# Shaping a minibinder against a PIN domain protein

The starting design was a 74-residue helical minibinder, modelled against a PIN domain-containing protein from the Patescibacteria group.

Target sequence: MRIFVDSDVVVSSFLSQLGAAHFLLSITSIQIFISSLSKKGLETVIKRLGIGSDMLTTLIKNNLEVAILSESLSEIKESFKQYVLDENDAHILAGAKAAKANFLITYNVKDFKIEKIKQDLGILALTPGNFLQYLRSIE

Starting design: MNLFERLLLLMPSLTGDELLIAVQALKEDDATRPKTAEFIREIKKRNPKVASDPKFRAKLKRYFPKFAKEVDSF

Backbone model:
């Protein structure tokens, strides 16, 4: 099982040790991805939030895989803007596709055109809580 | 310093997207969940530039409709 996590999920996991995002990112039986572009954005955001850079480095080393996005930002927007309300989120779908993810995990499911993403790409967009609920249902 | 106090101190320097993440984190944690409405009300006072941004206000209401009244008070 391969999941791609939006940056809001990663940041939330650092801010709340007791939340769904933190628990999700600790699961070792699934492959959890971010993109190379998301990694750069995370480095900036965690600094601004006063989160130690070692927390991200440790999480990536131990729990995450990084899918490489080699396309330009404008190429990504042109290819994936149809799946999002805000074209600045297009890279999230590009990352999920590059990772060959079965699931996209984000708090902001309303920002994605969920049915089109499922139909065209075969990817299911869920919140962290809903994904954990799904995992419990198949145990 | 607890999570609520840390985020409140950082609030003047945060972007709209960072504030949305902060609200989500406070809402998810049992210790800070009761203070989420207070945190949102403080945005007008401590980060008025972001609070006045219509795009941010629309996102905050879309992500957290339970707190729409707090956003409407901006």
């Amino acid at each position: 099982m391969r999941i791609f996590v939006d940056s809001d999920v990663v940041v939330s996991s650092f801010l709340s040790q007791l939340g769904a995002a933190h628990f999700l990112l600790s699961i070792t039986s699934i492959q959890i991805f971010i993109s190379s572009l998301s990694k750069k954005g995370l480095e900036t955001v965690i600094k601004r939030l006063g989160i130690g850079s070692d927390m991200l480095t440790t999480l990536i080393k131990n729990n995450l895989e990084v899918a490489i996005l080699s396309e330009s930002l404008s190429e990504i927007k042109e290819s994936f803007k149809q799946y999002v309300l805000d074209e600045n989120d297009a890279h999230i779908l590009a990352g999920a596709k590059a990772a060959k993810a079965n699931f996209l995990i984000t708090y902001n499911v309303k920002d994605f055109k969920i049915e089109k993403i499922k139909q065209d790409l075969g990817i299911l967009a869920l919140t962290p809580g809903n994904f954990l609920q799904y995992l419990r249902s198949i145990e | 310093m607890n999570l609520f106090e840390r985020l409140l101190l950082l609030m003047p320097s945060l972007t709209g997207d960072e504030l949305l993440i902060a609200v989500q984190a406070l809402k998810e944690d049992d210790a800070t969940r009761p203070k989420t409405a207070e945190f949102i009300r403080e945005i007008k006072k401590r980060n008025p530039k972001v609070a006045s941004d219509p795009k941010f206000r629309a996102k905050l209401k879309r992500y957290f409709p339970k707190f729409a009244k707090e956003v409407d008070s901006f």

Every structure and outcome here was predicted by a model rather than observed in an experiment.

The binder's second helix placed Ile21 against target Asp8 and Val11, Ala25 against target Leu15, and Gln24 and Glu28 against target Tyr107. Its Glu18 formed a salt bridge with target Arg48. The first helix and following loop lay on target Leu15 and Leu49, while Arg62 and Tyr63 of the fifth helix met target Asn108, Lys110 and Asp111. Below, residues belong to the binder unless assigned to the target.

## The fifth helix and the target's Leu15 patch

Trial 1, Leu3Phe + Tyr63Thr, was predicted to diminish binding greatly. Phe3 still touched target Leu15. Thr63 hydrogen-bonded to target Asn108 but gave up the tyrosine's packing and its bond to target Asp111, probably the costlier loss.

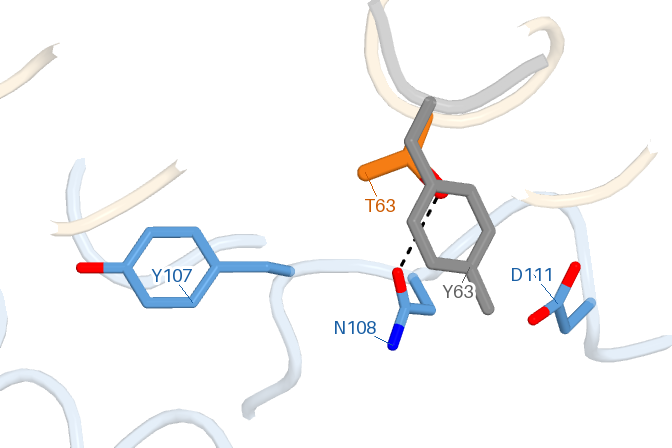
Tyr63Thr beside target Tyr107, Asn108 and Asp111, with the old side chain gray, the new one orange and target residues blue. Here and below, any dashes link polar atoms that lie close in one sampled model; the discussion ignores those that don't recur across predictions.

In trial 2, Ser13Asn + Ala25Leu + Asp30Lys came out ahead in the prediction and became the running best. Leu25 spanned target Ser12, Leu15 and Ser16, suggesting that it filled space alanine had left empty. In the loops, Asn13 kept a backbone hydrogen bond to target Arg48, and Lys30 made no lasting contact.

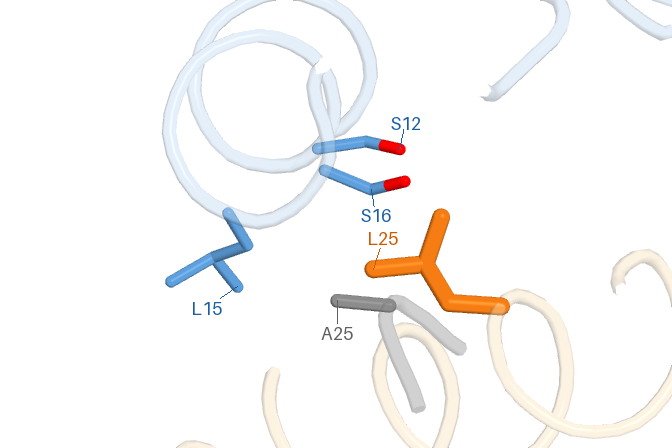
Ala25Leu beside target Ser12, Leu15 and Ser16.

With Thr15Gln + Leu25Val + Arg62Trp in trial 3, predicted affinity decreased. Gln15 gained packing against target Arg48, but the shorter Val25 no longer reached target Leu15 or Ser16, and uncharged Trp62 lost the salt bridge to target Asp111.

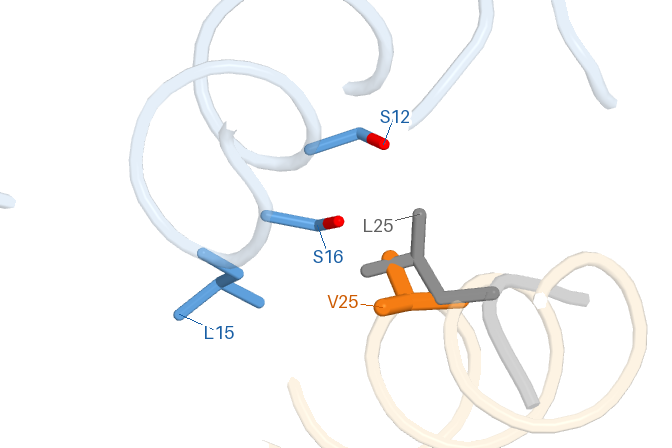
Leu25Val beside target Ser12, Leu15 and Ser16.

Trial 4, Leu25Pro + Arg62Gln, came out far behind in the prediction. Pro25 still touched target Ser12 and Leu15, but proline lacks a backbone amide hydrogen and may have strained the second helix. Gln62 gave up the charge pairing with target Asp111.

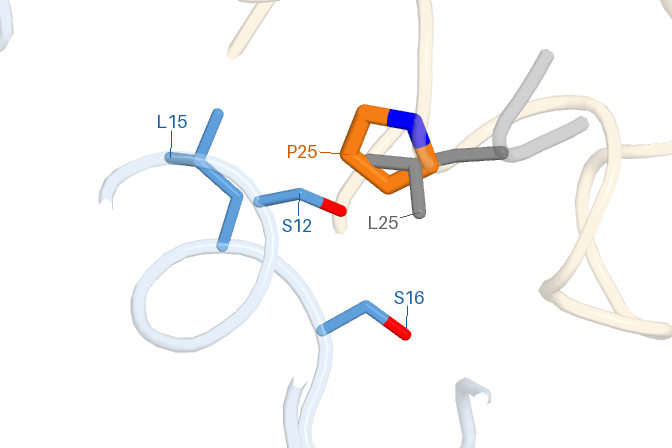
Leu25Pro beside target Ser12, Leu15 and Ser16.

Leu25Ile + Asp29Leu + Lys59Leu, in trial 5, sharply decreased predicted affinity. The binder could not be placed reliably, so contacts offered no explanation. Isoleucine's branching near the backbone, or removal of the lysine that paired with target Asp111, may have contributed.

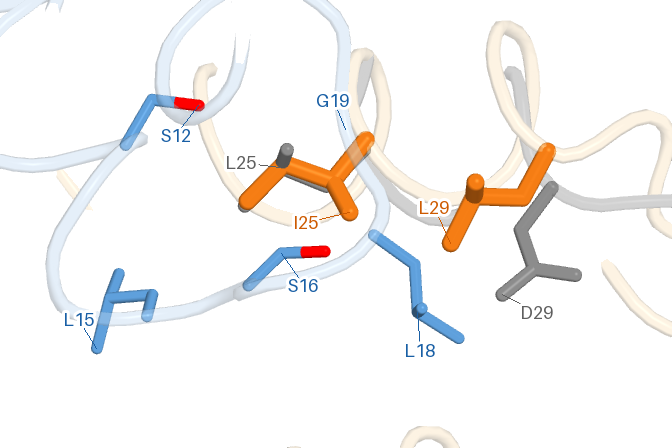
Leu25Ile + Asp29Leu near target Ser12, Leu15, Ser16 and Leu18.

Trial 6, Leu7Ala + Glu28Arg + Arg62Glu, was predicted to diminish binding severely. Again no dependable arrangement emerged. Shrinking Leu7, which had rested on target Leu15, and making the partner of target Asp111 negative were both plausible causes.

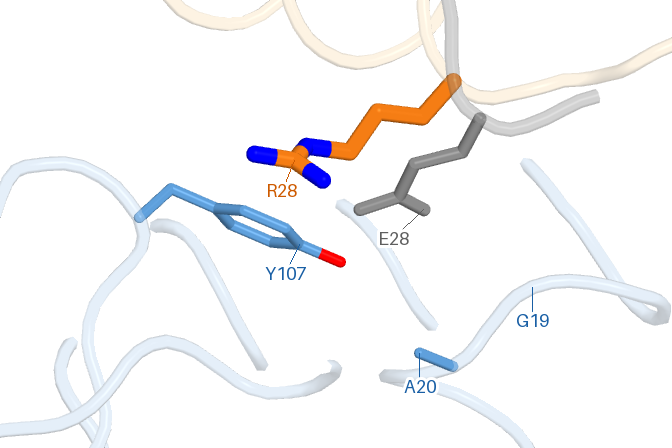
Glu28Arg near target Gly19, Ala20 and Tyr107.

## The target's stretch from Tyr107 to Asp111

In trial 7, Gln24Val + Tyr63Ile fell far behind in the prediction. Val24 stayed against target Tyr107. Ile63 retained some packing, but the hydrogen bonds Tyr63 had made to the target's Asp111 side chain and nearby backbone disappeared, so hydrophobic contact alone seemed insufficient.

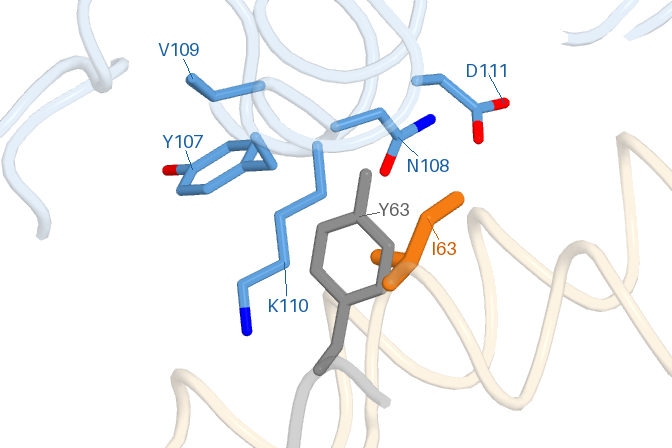
Tyr63Ile beside target residues Tyr107 to Asp111.

Trial 8, Leu9Ala + Gln24His, was predicted to boost binding, and both changes were carried forward. Position 9 made no persistent contact before or after. His24 lay against target Tyr107 as glutamine had, and Glu28 gained a hydrogen bond to the backbone of target Ala20. Histidine's ring may suit its aromatic neighbor, although the contacts did not settle the cause.

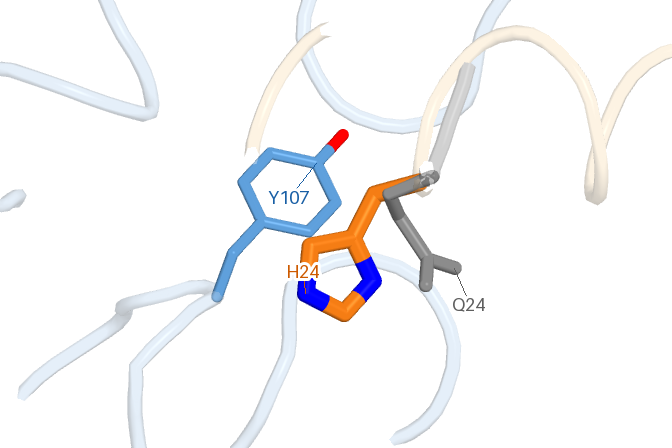
Gln24His beside target Tyr107.

For Leu3Asn + Tyr63Glu in trial 9, predicted affinity decreased. Asn3 traded packing for a hydrogen bond with target Ser16. Glu63 lost the tyrosine's hydrogen bonds and brought a negative charge close to target Asp111, which probably repelled it.

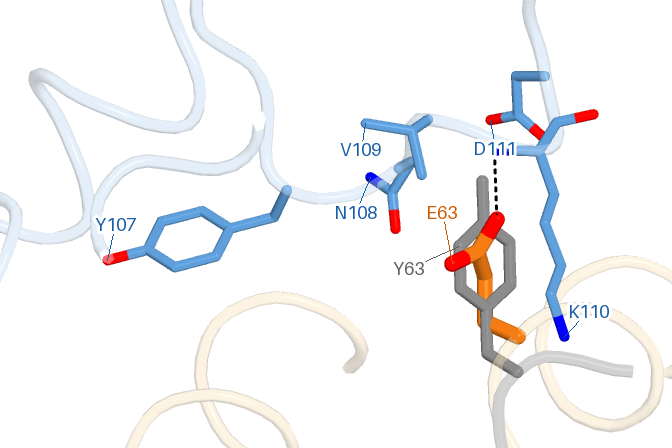
Tyr63Glu beside target residues Tyr107 to Asp111.

## The second helix and its flanking loops

Trial 10, Leu10Lys + Leu25Ala + Ala31Glu, was predicted to diminish binding greatly. Lys10 and Glu31 gained packing with target Leu49 and Leu18, respectively. However, Ala25 reached only target Leu15, and Tyr63 lost bonds to the target backbone, consistent with Leu25 helping to seat the binder.

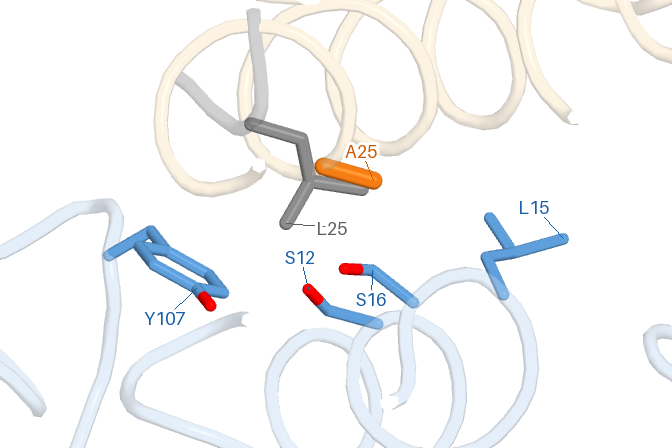
Leu25Ala beside target Ser12, Leu15, Ser16 and Tyr107.

Ile21Gln + His24Trp + Tyr63Phe left trial 11 far behind in the prediction. Gln21 added hydrogen bonds to target Asp8 and Ser12, and Trp24 bonded to the backbone of target Tyr107. Phe63 preserved the ring's packing but lost most of the hydrogen bonding. This suggested a role for the tyrosine hydroxyl, although the other changes could also have hurt.

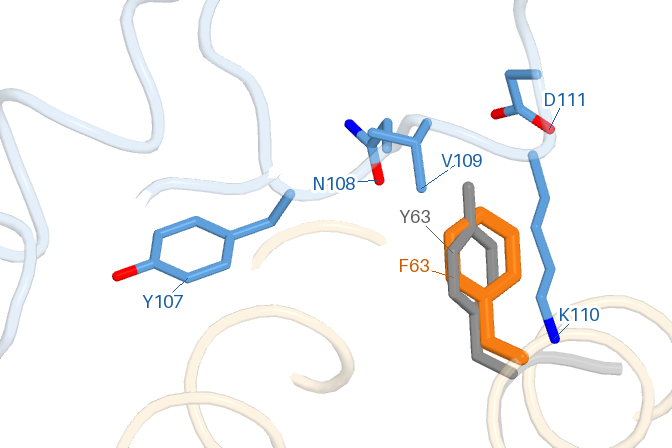
Tyr63Phe beside target residues Tyr107 to Asp111.

In trial 12, Thr15Glu + Leu25Ser + Arg62Gln decreased predicted affinity. Glu15 formed a salt bridge with target Arg48, and Ser25 hydrogen-bonded to target Ser12. These gains apparently did not repay the loss of leucine's packing and arginine's bridge to target Asp111.

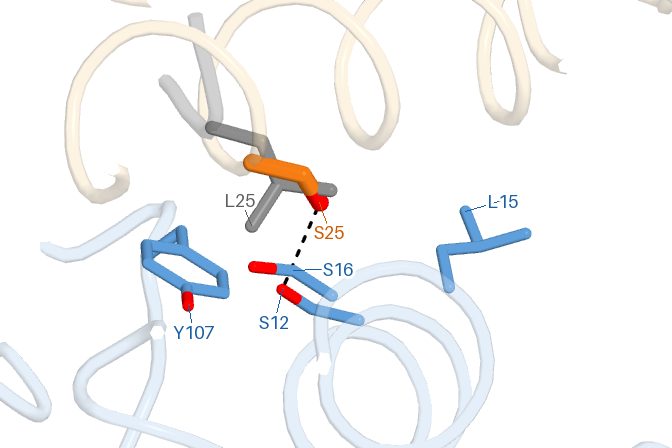
Leu25Ser beside target Ser12, Leu15, Ser16 and Tyr107.

Trial 13, Ala31Glu + Ala58Lys, left predicted affinity about level and was not carried forward. Neither position, one in a loop and one in the fifth helix, engaged the target consistently before or after.

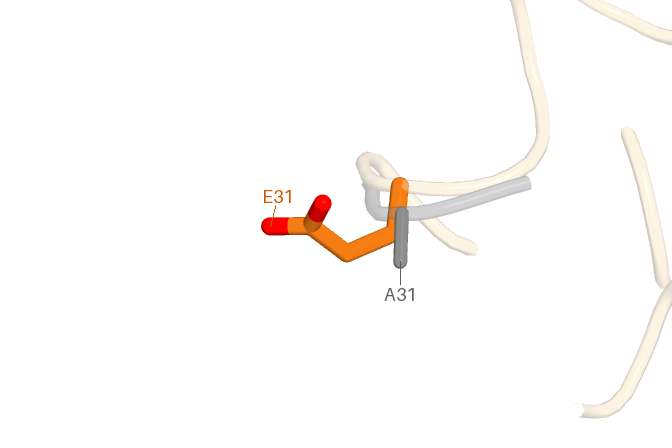
Ala31Glu, with no target residue close enough to be drawn.

With Asn13Tyr + Glu18Asp + His24Tyr in trial 14, predicted affinity decreased steeply. The contacts did not explain this: both links to target Arg48 survived, and Tyr24 added a bond to the backbone of target Tyr107.

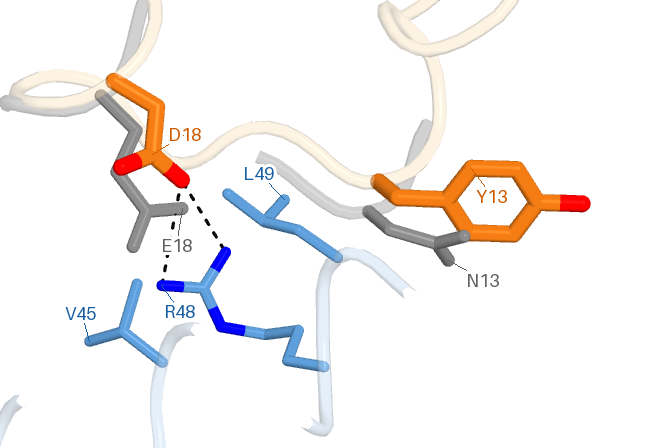
Glu18Asp + Asn13Tyr near target Val45, Arg48 and Leu49.

Trial 15, Leu14Ile + Ile21Leu, increased predicted affinity and became the running best. Ile14 settled against target Leu49, which leucine had only grazed, and Leu21 extended its contact from target Asp8 to target Val11 and Tyr107. Leu10, Thr15 and Glu18 also gained packing around target Arg48 and Leu49, although Asn13 and Glu28 each lost a hydrogen bond. Because leucine and isoleucine are isomers, the gain probably came from shape.

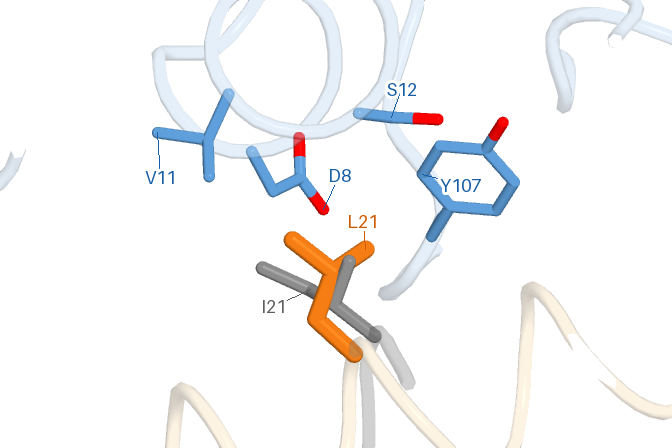
Ile21Leu beside target Asp8, Val11, Ser12 and Tyr107.

## Polar contacts around target Asp111 and Arg48

In trial 16, Glu28Asp + Arg62Thr + Tyr63Trp came out far behind in the prediction. The shorter Asp28 lost the hydrogen bond to target Tyr107, and Thr62 lost the bridge to target Asp111. Trp63 packed along target Asn108 to Lys110, but its bulk seemingly could not replace the lost polar contacts.

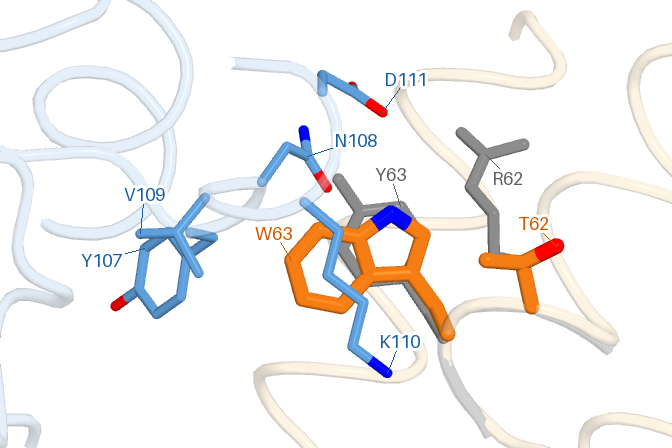
Tyr63Trp + Arg62Thr beside target residues Tyr107 to Asp111.

Trial 17, Leu10Ile + Leu20Asn + Arg62Leu, was predicted to diminish binding greatly. Without a trustworthy placement the cause remained uncertain, though leucine could not supply the charge that had paired with target Asp111.

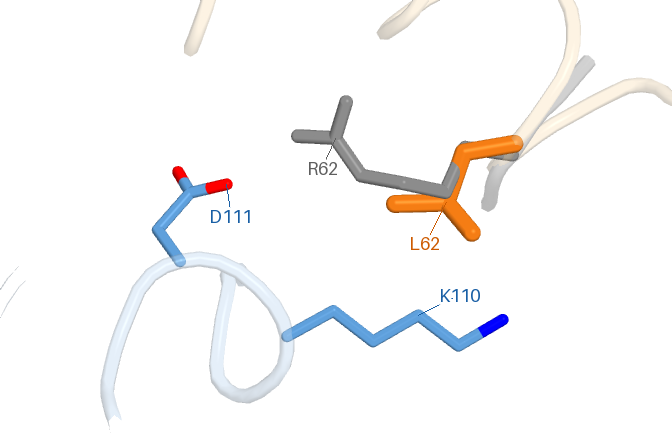
Arg62Leu near target Lys110 and Asp111.

Arg6Val + Tyr63Thr put trial 18 behind in the prediction. On the first helix, Val6 lost arginine's hydrogen bonds to the backbone of target Phe14 and Leu15, while Thr63 merely brushed target Asn108 and Lys110. Either loss could have mattered.

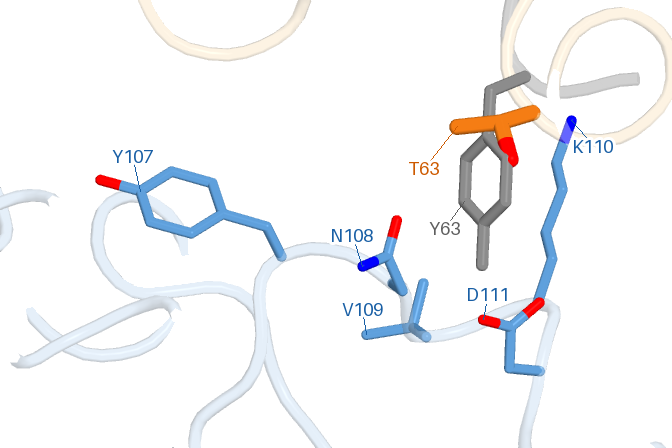
Tyr63Thr beside target residues Tyr107 to Asp111.

In trial 19, Glu18Asp + Leu20Gln + Glu28Trp sharply decreased predicted affinity. Gln20 gained a hydrogen bond to target Asp111, but Trp28 lost the one to target Tyr107, and Arg6 released the target backbone. Asp18 kept the salt bridge to target Arg48 without the packing, hinting that glutamate's length mattered.

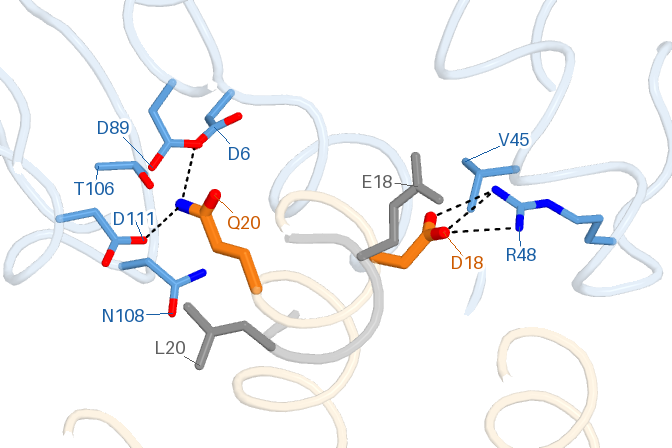
Glu18Asp + Leu20Gln near target Arg48, Asn108 and Asp111, with the old binder laid onto the new pose.

## The assembled interface

The best design overall came from trial 15 and carried Leu9Ala + Ser13Asn + Leu14Ile + Ile21Leu + Gln24His + Ala25Leu + Asp30Lys. It came out far ahead of the start in the prediction, with a confidently modelled interface.

Final design: MNLFERLLALMPNITGDELLLAVHLLKEDKATRPKTAEFIREIKKRNPKVASDPKFRAKLKRYFPKFAKEVDSF

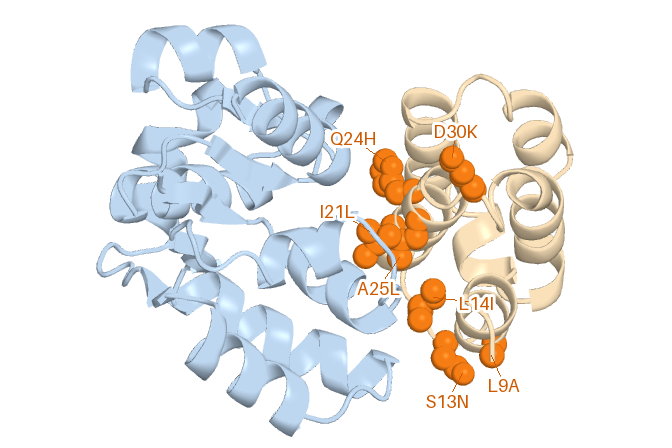
The final complex, with the target pale blue, the binder pale orange and side chains that differ from the start as orange spheres.

Because changes always came in groups, each position's preference remained an inference. The predictions favored leucines at positions 21 and 25, covering target Val11, Leu15 and Tyr107, with His24 and Glu28 also meeting that tyrosine. They favored hydrophobic Leu10 and Ile14 against target Leu49, the long acid Glu18 against target Arg48, and Arg6 bonding to the target backbone. Around target Asp111, they favored positive charges at 59 and 62, and tyrosine at 63 for both ring packing and hydrogen bonding.

The predictions disfavored designs with a smaller residue, proline or isoleucine at 25, a shortened acid at 18 or 28, a neutral or negative residue at 62, or any tested replacement for Tyr63, even when new contacts appeared elsewhere.